# Single replacements in a nanobody modelled against an NlpC/P60 domain-containing protein

The target was an NlpC/P60 domain-containing protein from Bacteria candidate phyla.

Target sequence: MRKTVYFLLIFLFIFSGCVSPQKRGISNVRKGIVSDAKKYIGVKYKYGGTDPNGFDCSGFVQFVYRKNGIIIPRTVSEMEKVAVRVKNPKIGDIVTFSDPLHVGILIGGNKFIHSSSSRGVVIDKLSEKWYKNKIRGYFTFFF

Starting nanobody (both chains numbered sequentially): DVQLQASGGGSVQAGGSLRLSCVASQNLYGGSNVGWYRQVPGSQRERVALIVNRVTDYAGSVEGRFTISRDNAKNSIYLQMNNLKPEDSAVYYCRALDGSSYWGQGTQVTVSS

Computed backbone of the complex, before any changes:
Amino acid sequence: MRKTVYFLLIFLFIFSGCVSPQKRGISNVRKGIVSDAKKYIGVKYKYGGTDPNGFDCSGFVQFVYRKNGIIIPRTVSEMEKVAVRVKNPKIGDIVTFSDPLHVGILIGGNKFIHSSSSRGVVIDKLSEKWYKNKIRGYFTFFF
Amino acid sequence: DVQLQASGGGSVQAGGSLRLSCVASQNLYGGSNVGWYRQVPGSQRERVALIVNRVTDYAGSVEGRFTISRDNAKNSIYLQMNNLKPEDSAVYYCRALDGSSYWGQGTQVTVSS
């Protein structure tokens, strides 16, 4: 039973997963963003902070993106202008919030990672009431 | 600040080839997204090819026929387009993301059957 299920999953991946090296490459960049972001869980919040001595919200996102070879704007407002708004974001894409203006990185499973002003770099759920009602949008730099 | 100049468009018969070039007015330091996009009148601009962190990605409709490349020493981005089809006819735009987003002027590609 387990071998048969595993064989079917492998077979399905082969048929649906005729992925070009380029497509797997972008997926790996997205995964690298998520992986690198998680390495900084627990780093304190610092207003204007852009490095591991302390991050503000957009400084954290910018730092993680730069570690993955992607240069993005410093501020949330400019990130929204430069990126493309998307309805169905993928991991590594950003989410922005209002009141106050804030940004995090989507990591899948209805979750995002961000530098919280009170908790530093942490993972939170988009469905939590505090965040759910304040989402401004989802944006990609992979367009 | 940064200006992108696209060129190399023109008219070709189906099955032919074209090479688009995009020259930046300043160094595009090498980490950011660069890409080629195309637009047919009345449609949204669509991504054709992208380089992110040295990784390339292509629209399914052009994969295997088009190749994006860059030459950082010449501040240039290229699109080699082989086995062109009438549906490839569009205005082609280059783009660079390097802290800010920059677009080139379009260059027309027309493929006759």

All structures and outcomes came from computational prediction, and none was measured in an experiment.

## Trial 1: S101F

For the S101F variant, the predicted strength of binding shrank relative to the starting design, which remained the reference. Ser101, in the binder's CDR3 loop, had rested against target Val82. With phenylalanine, the complex could not be modelled confidently, so crowding by the ring was only a possible explanation.

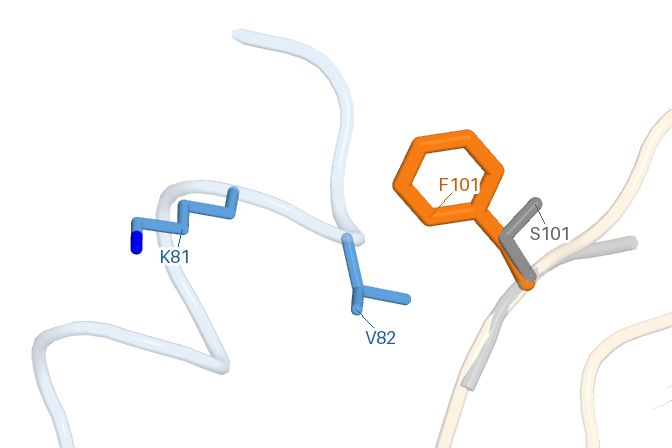
S101F beside target Lys81 and Val82, with the old side chain in gray, the new one in orange and target residues in blue. Throughout, dashed lines are the polar contacts of just the one model drawn; some don't hold up in repeat predictions, and the text doesn't count them.

## Trial 2: L97W

The L97W replacement led to a large loss of predicted affinity. Leu97 in CDR3 had made a hydrophobic contact with target Phe141. Tryptophan may have been too bulky for that space, although the variant yielded no reliable pose to confirm this.

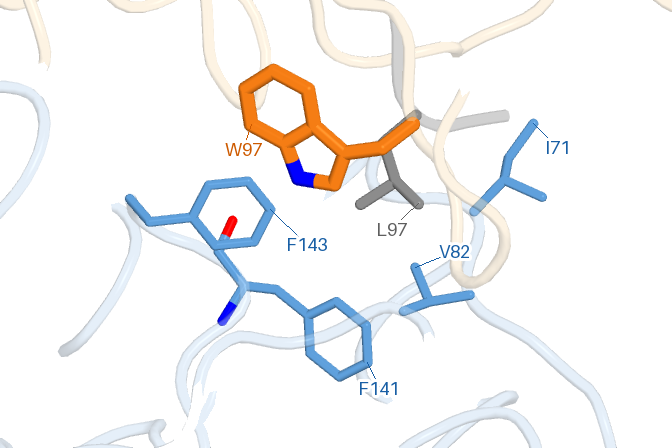
L97W laid onto the reference pose, with target Ile71, Val82, Phe141 and Phe143.

## Trial 3: V55A

Modelled in complex with the target, the V55A variant appeared to be a much stronger binder and became the reference. Val55 in CDR2 had contacted target Gly25, whereas the smaller alanine met both Gly25 and Ile26, suggesting that it let the loop settle closer.

Target Phe143 also changed partners. It gained packing from binder Leu97 and Ser101, while losing packing from framework Tyr37 and Arg47 and the hydrogen bond between Tyr37 and its backbone.

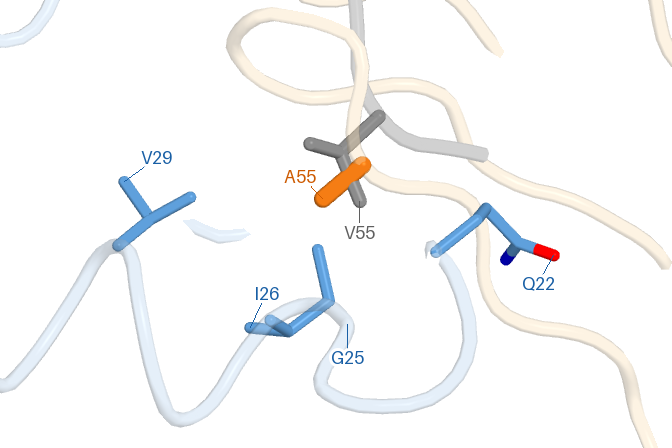
V55A with target Gln22, Gly25, Ile26 and Val29.

## Trial 4: G99I

With G99I, predicted affinity fell far below that of the V55A reference. Gly99 in CDR3 had formed a backbone-to-backbone hydrogen bond with target Ile71. No dependable pose emerged, but a branched side chain may have obstructed this pairing or disfavored the loop shape behind it.

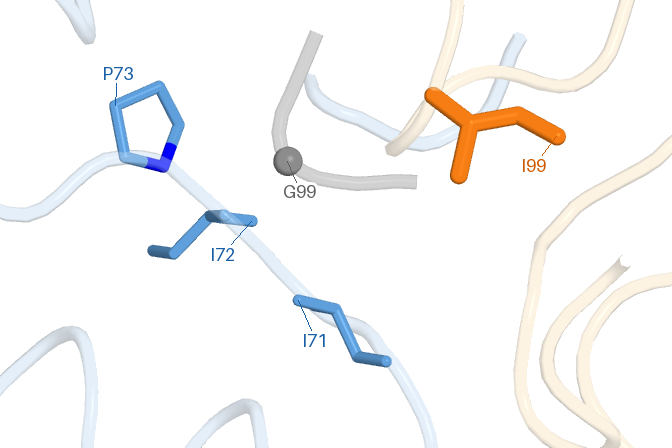
G99I laid onto the reference pose, with target Ile71, Ile72 and Pro73.

## Trial 5: G31L

For the G31L variant, computed binding strength shrank sharply. Gly31 in CDR1 had only grazed target Gly69 and Ile70, and leucine found no consistent partner. Binder Ser32 gained packing on target Ile70 and a hydrogen bond to the Ile71 backbone, and binder Tyr37 regained its bond to target Phe143. The loss despite these additions suggested that glycine's small size or flexibility mattered to the loop.

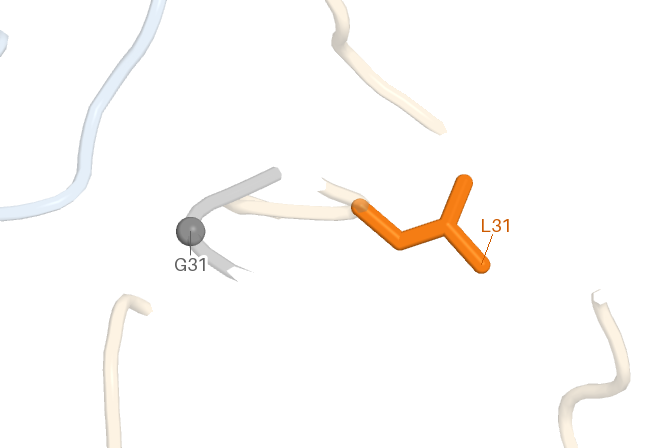
G31L, with the reference binder laid onto the new pose and no target residue near enough to draw.

## Trial 6: S101D

The S101D replacement brought a large predicted affinity loss. In the reference, binder Ser101 lay against target Phe143, whereas aspartate only skimmed Phe143 and Val82. Binder Tyr37 again bonded to the Phe143 backbone. A charge was probably costly beside these nonpolar groups, and the earlier phenylalanine result suggested that a large hydrophobic group was no remedy.

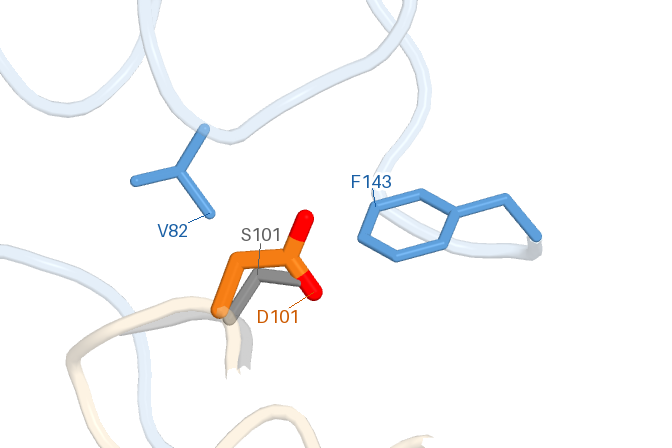
S101D with target Val82 and Phe143, the reference binder laid onto the new pose.

## Trial 7: V52L

In the modelled complex, V52L appeared to bind far more weakly. Val52 in CDR2 had sat against target Ile26, Ile70 and Phe142, and leucine kept these contacts while adding Val29. However, target Phe143 lost packing from binder Leu50, Leu97 and Ser101, returning to the Tyr37 hydrogen bond and Arg47 contact. The longer reach of leucine may have displaced the neighboring interface.

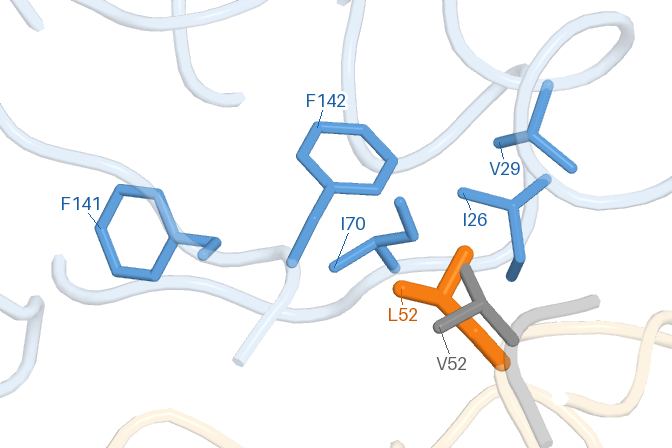
V52L with target Ile26, Val29, Ile70, Phe141 and Phe142.

## Trial 8: G99D

With G99D, the expected affinity for the target dropped steeply. The pose was too uncertain to show whether the backbone bond from binder position 99 to target Ile71 survived. Since both charged and hydrophobic replacements fared badly, the likely common cause was the loss of glycine itself.

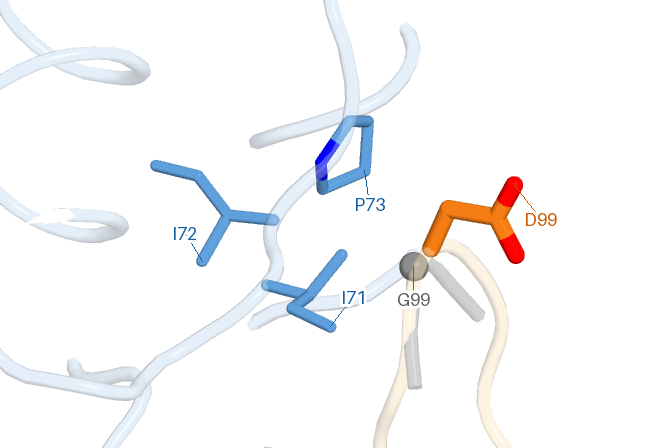
G99D laid onto the reference pose, with target Ile71, Ile72 and Pro73.

## Trial 9: D98N

For the D98N variant, predicted binding strength grew, and V55A+D98N became the reference. At this CDR3 position, aspartate and asparagine alike made only marginal contact with target Ile71, so the contacts did not explain the gain. Removing a negative charge near a nonpolar surface, with little change in shape, may have helped.

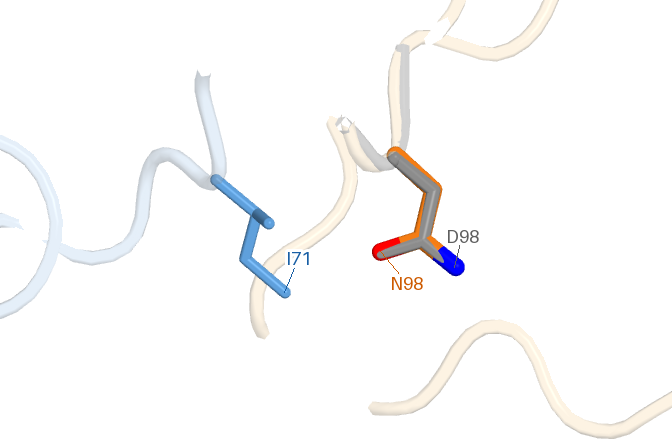
D98N with target Ile71.

## Trial 10: N33I

The N33I replacement gave a loss of computed affinity against the new reference. Asn33 in CDR1 had hydrogen-bonded to the backbone of target Phe141. Isoleucine, whose side chain cannot do so, instead lay against target Ile70, Phe141 and Phe142.

Elsewhere, binder Tyr37 regained its bond and packing with target Phe143, binder Leu50 moved from Phe143 to Phe142, and binder Asn53 lost packing on target Asn68 and Gly69. The added hydrophobic contact apparently did not repay the missing bond and these shifts.

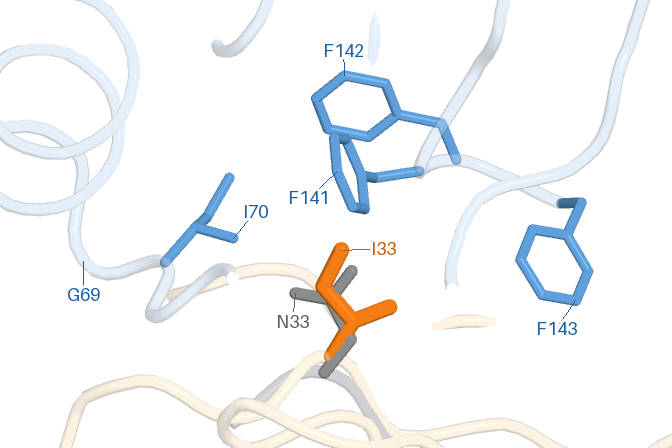
N33I with target Gly69, Ile70, Phe141, Phe142 and Phe143.

## Trial 11: L28V

As modelled, the L28V variant was seemingly a much weaker binder. Neither residue at this CDR1 position touched the target consistently. Nevertheless, binder Asn53 lost packing on target Asn68 and Gly69, and target Phe143 lost binder Ser101 while regaining the Tyr37 bond. The effect was presumably indirect, perhaps through the shape of CDR1.

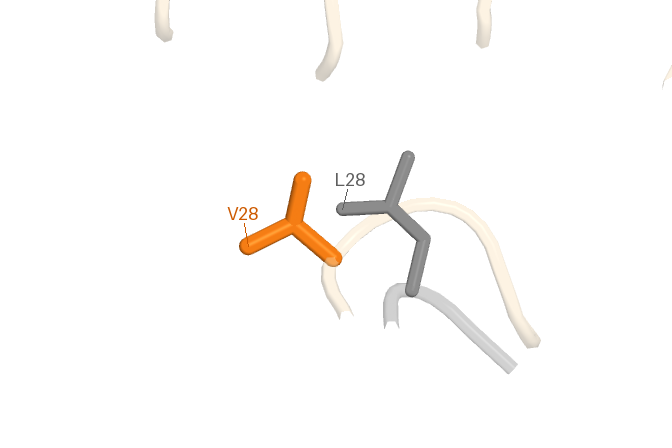
L28V, with no target residue near enough to draw.

## Trial 12: V52I

With V52I, predicted affinity stayed about where it was, and the reference kept Val52. Isoleucine contacted the same target residues, Ile26, Ile70 and Phe142. Like valine, and unlike leucine, it branches at the beta carbon, so shape seemed to matter more here than one additional carbon.

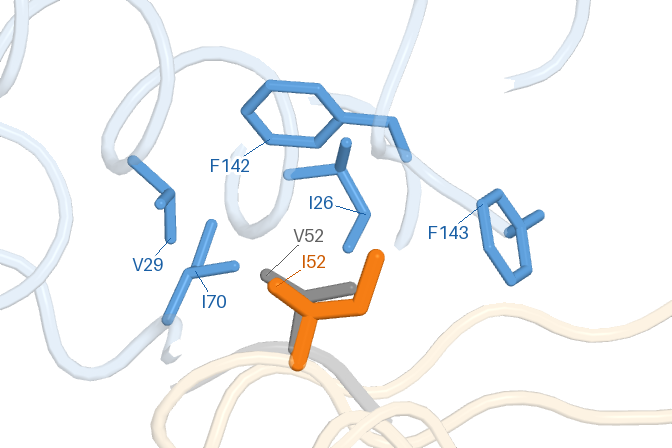
V52I with target Ile26, Val29, Ile70, Phe142 and Phe143.

## Trial 13: L97I

For the L97I variant, modelled binding strength declined greatly. Binder Leu97 had bridged target Phe141 and Phe143, but isoleucine reached only Phe143. That residue also lost binder Leu50 and Ser101 and regained the Tyr37 bond. Together with L97W, this suggested that the site needed the particular shape of leucine as well as its hydrophobicity.

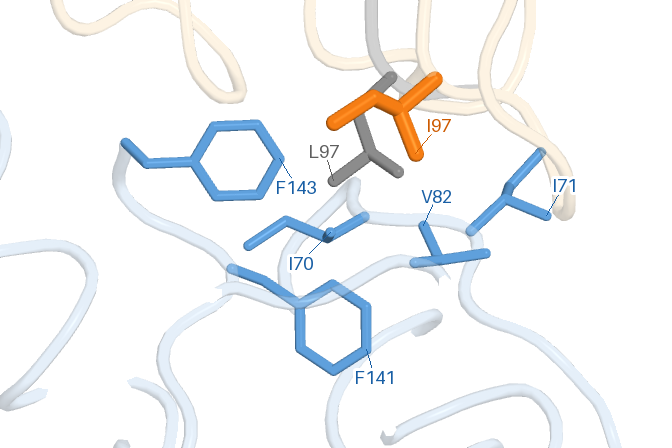
L97I with target Ile70, Ile71, Val82, Phe141 and Phe143.

## Trial 14: N53L

The N53L replacement resulted in a large loss of expected affinity. Asn53 in CDR2 had contacted target Val29, Asn68 and Gly69 and hydrogen-bonded to the Asn68 backbone. Leucine retained Val29 and Gly69 but lost both interactions with Asn68, pointing to the amide as the useful feature.

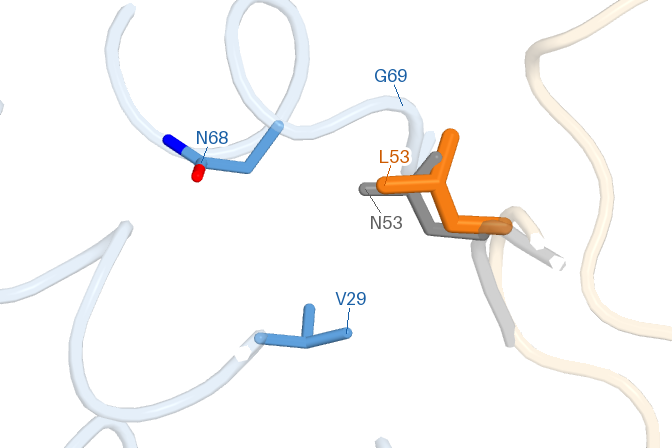
N53L with target Val29, Asn68 and Gly69, the reference binder laid onto the new pose.

## Trial 15: L50A

In the predicted complex, L50A appeared to bind much more weakly. Leu50 in CDR2 had leaned on target Phe143, which alanine scarcely reached. Binder Arg47 gained contact with Phe143, while binder Ser101 lost it. The backbone bond between binder Gly31 and target Ile71 also disappeared, as did the packing of binder Asn53 on target Gly69. The bulk of leucine probably helped to seat the wider interface.

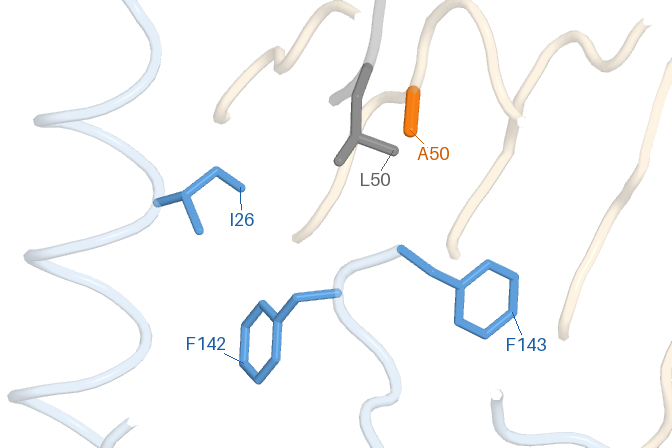
L50A with target Ile26, Phe142 and Phe143.

## The V55A+D98N design

The best design overall was V55A+D98N, which had a confidently modelled interface and was predicted to bind far better than the starting nanobody.

Final sequence: DVQLQASGGGSVQAGGSLRLSCVASQNLYGGSNVGWYRQVPGSQRERVALIVNRATDYAGSVEGRFTISRDNAKNSIYLQMNNLKPEDSAVYYCRALNGSSYWGQGTQVTVSS

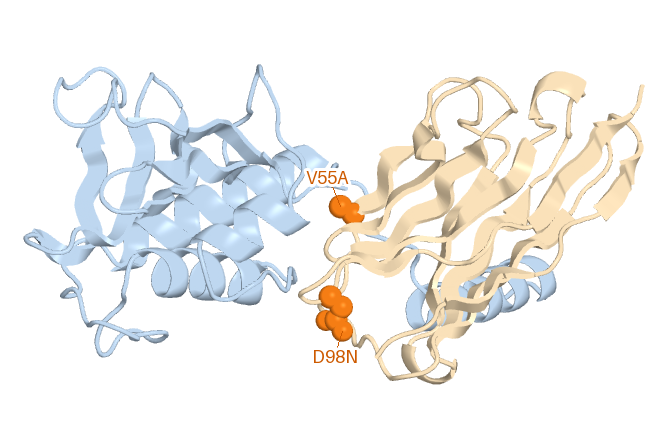
The whole final complex, with the target in pale blue, the binder in pale orange and binder Ala55 and Asn98 as orange spheres.

The predictions favored closely fitted aliphatic side chains against the target's hydrophobic surface: binder Leu97 across Phe141 and Phe143, Leu50 on Phe143, and valine or isoleucine at position 52 against Ile26, Ile70 and Phe142. Binder Arg95 and Ser101 completed the packing around Phe143. Hydrogen bonds went to the target's backbone, from binder Gly31 and Gly99 to Ile71, Asn33 to Phe141, Arg47 to Phe142, and Asn53 to Asn68.

On the binder, the predictions also favored a small alanine at 55, a neutral asparagine at 98 and retention of Leu28. They disfavored replacing Gly31 or Gly99, making Asn33 or Asn53 hydrophobic, adding bulk or negative charge at 101, shortening Leu50, reshaping Leu97 and placing leucine at 52. New contacts alone were a poor guide, since the bond from binder Tyr37 to target Phe143 repeatedly returned in variants predicted to bind more weakly.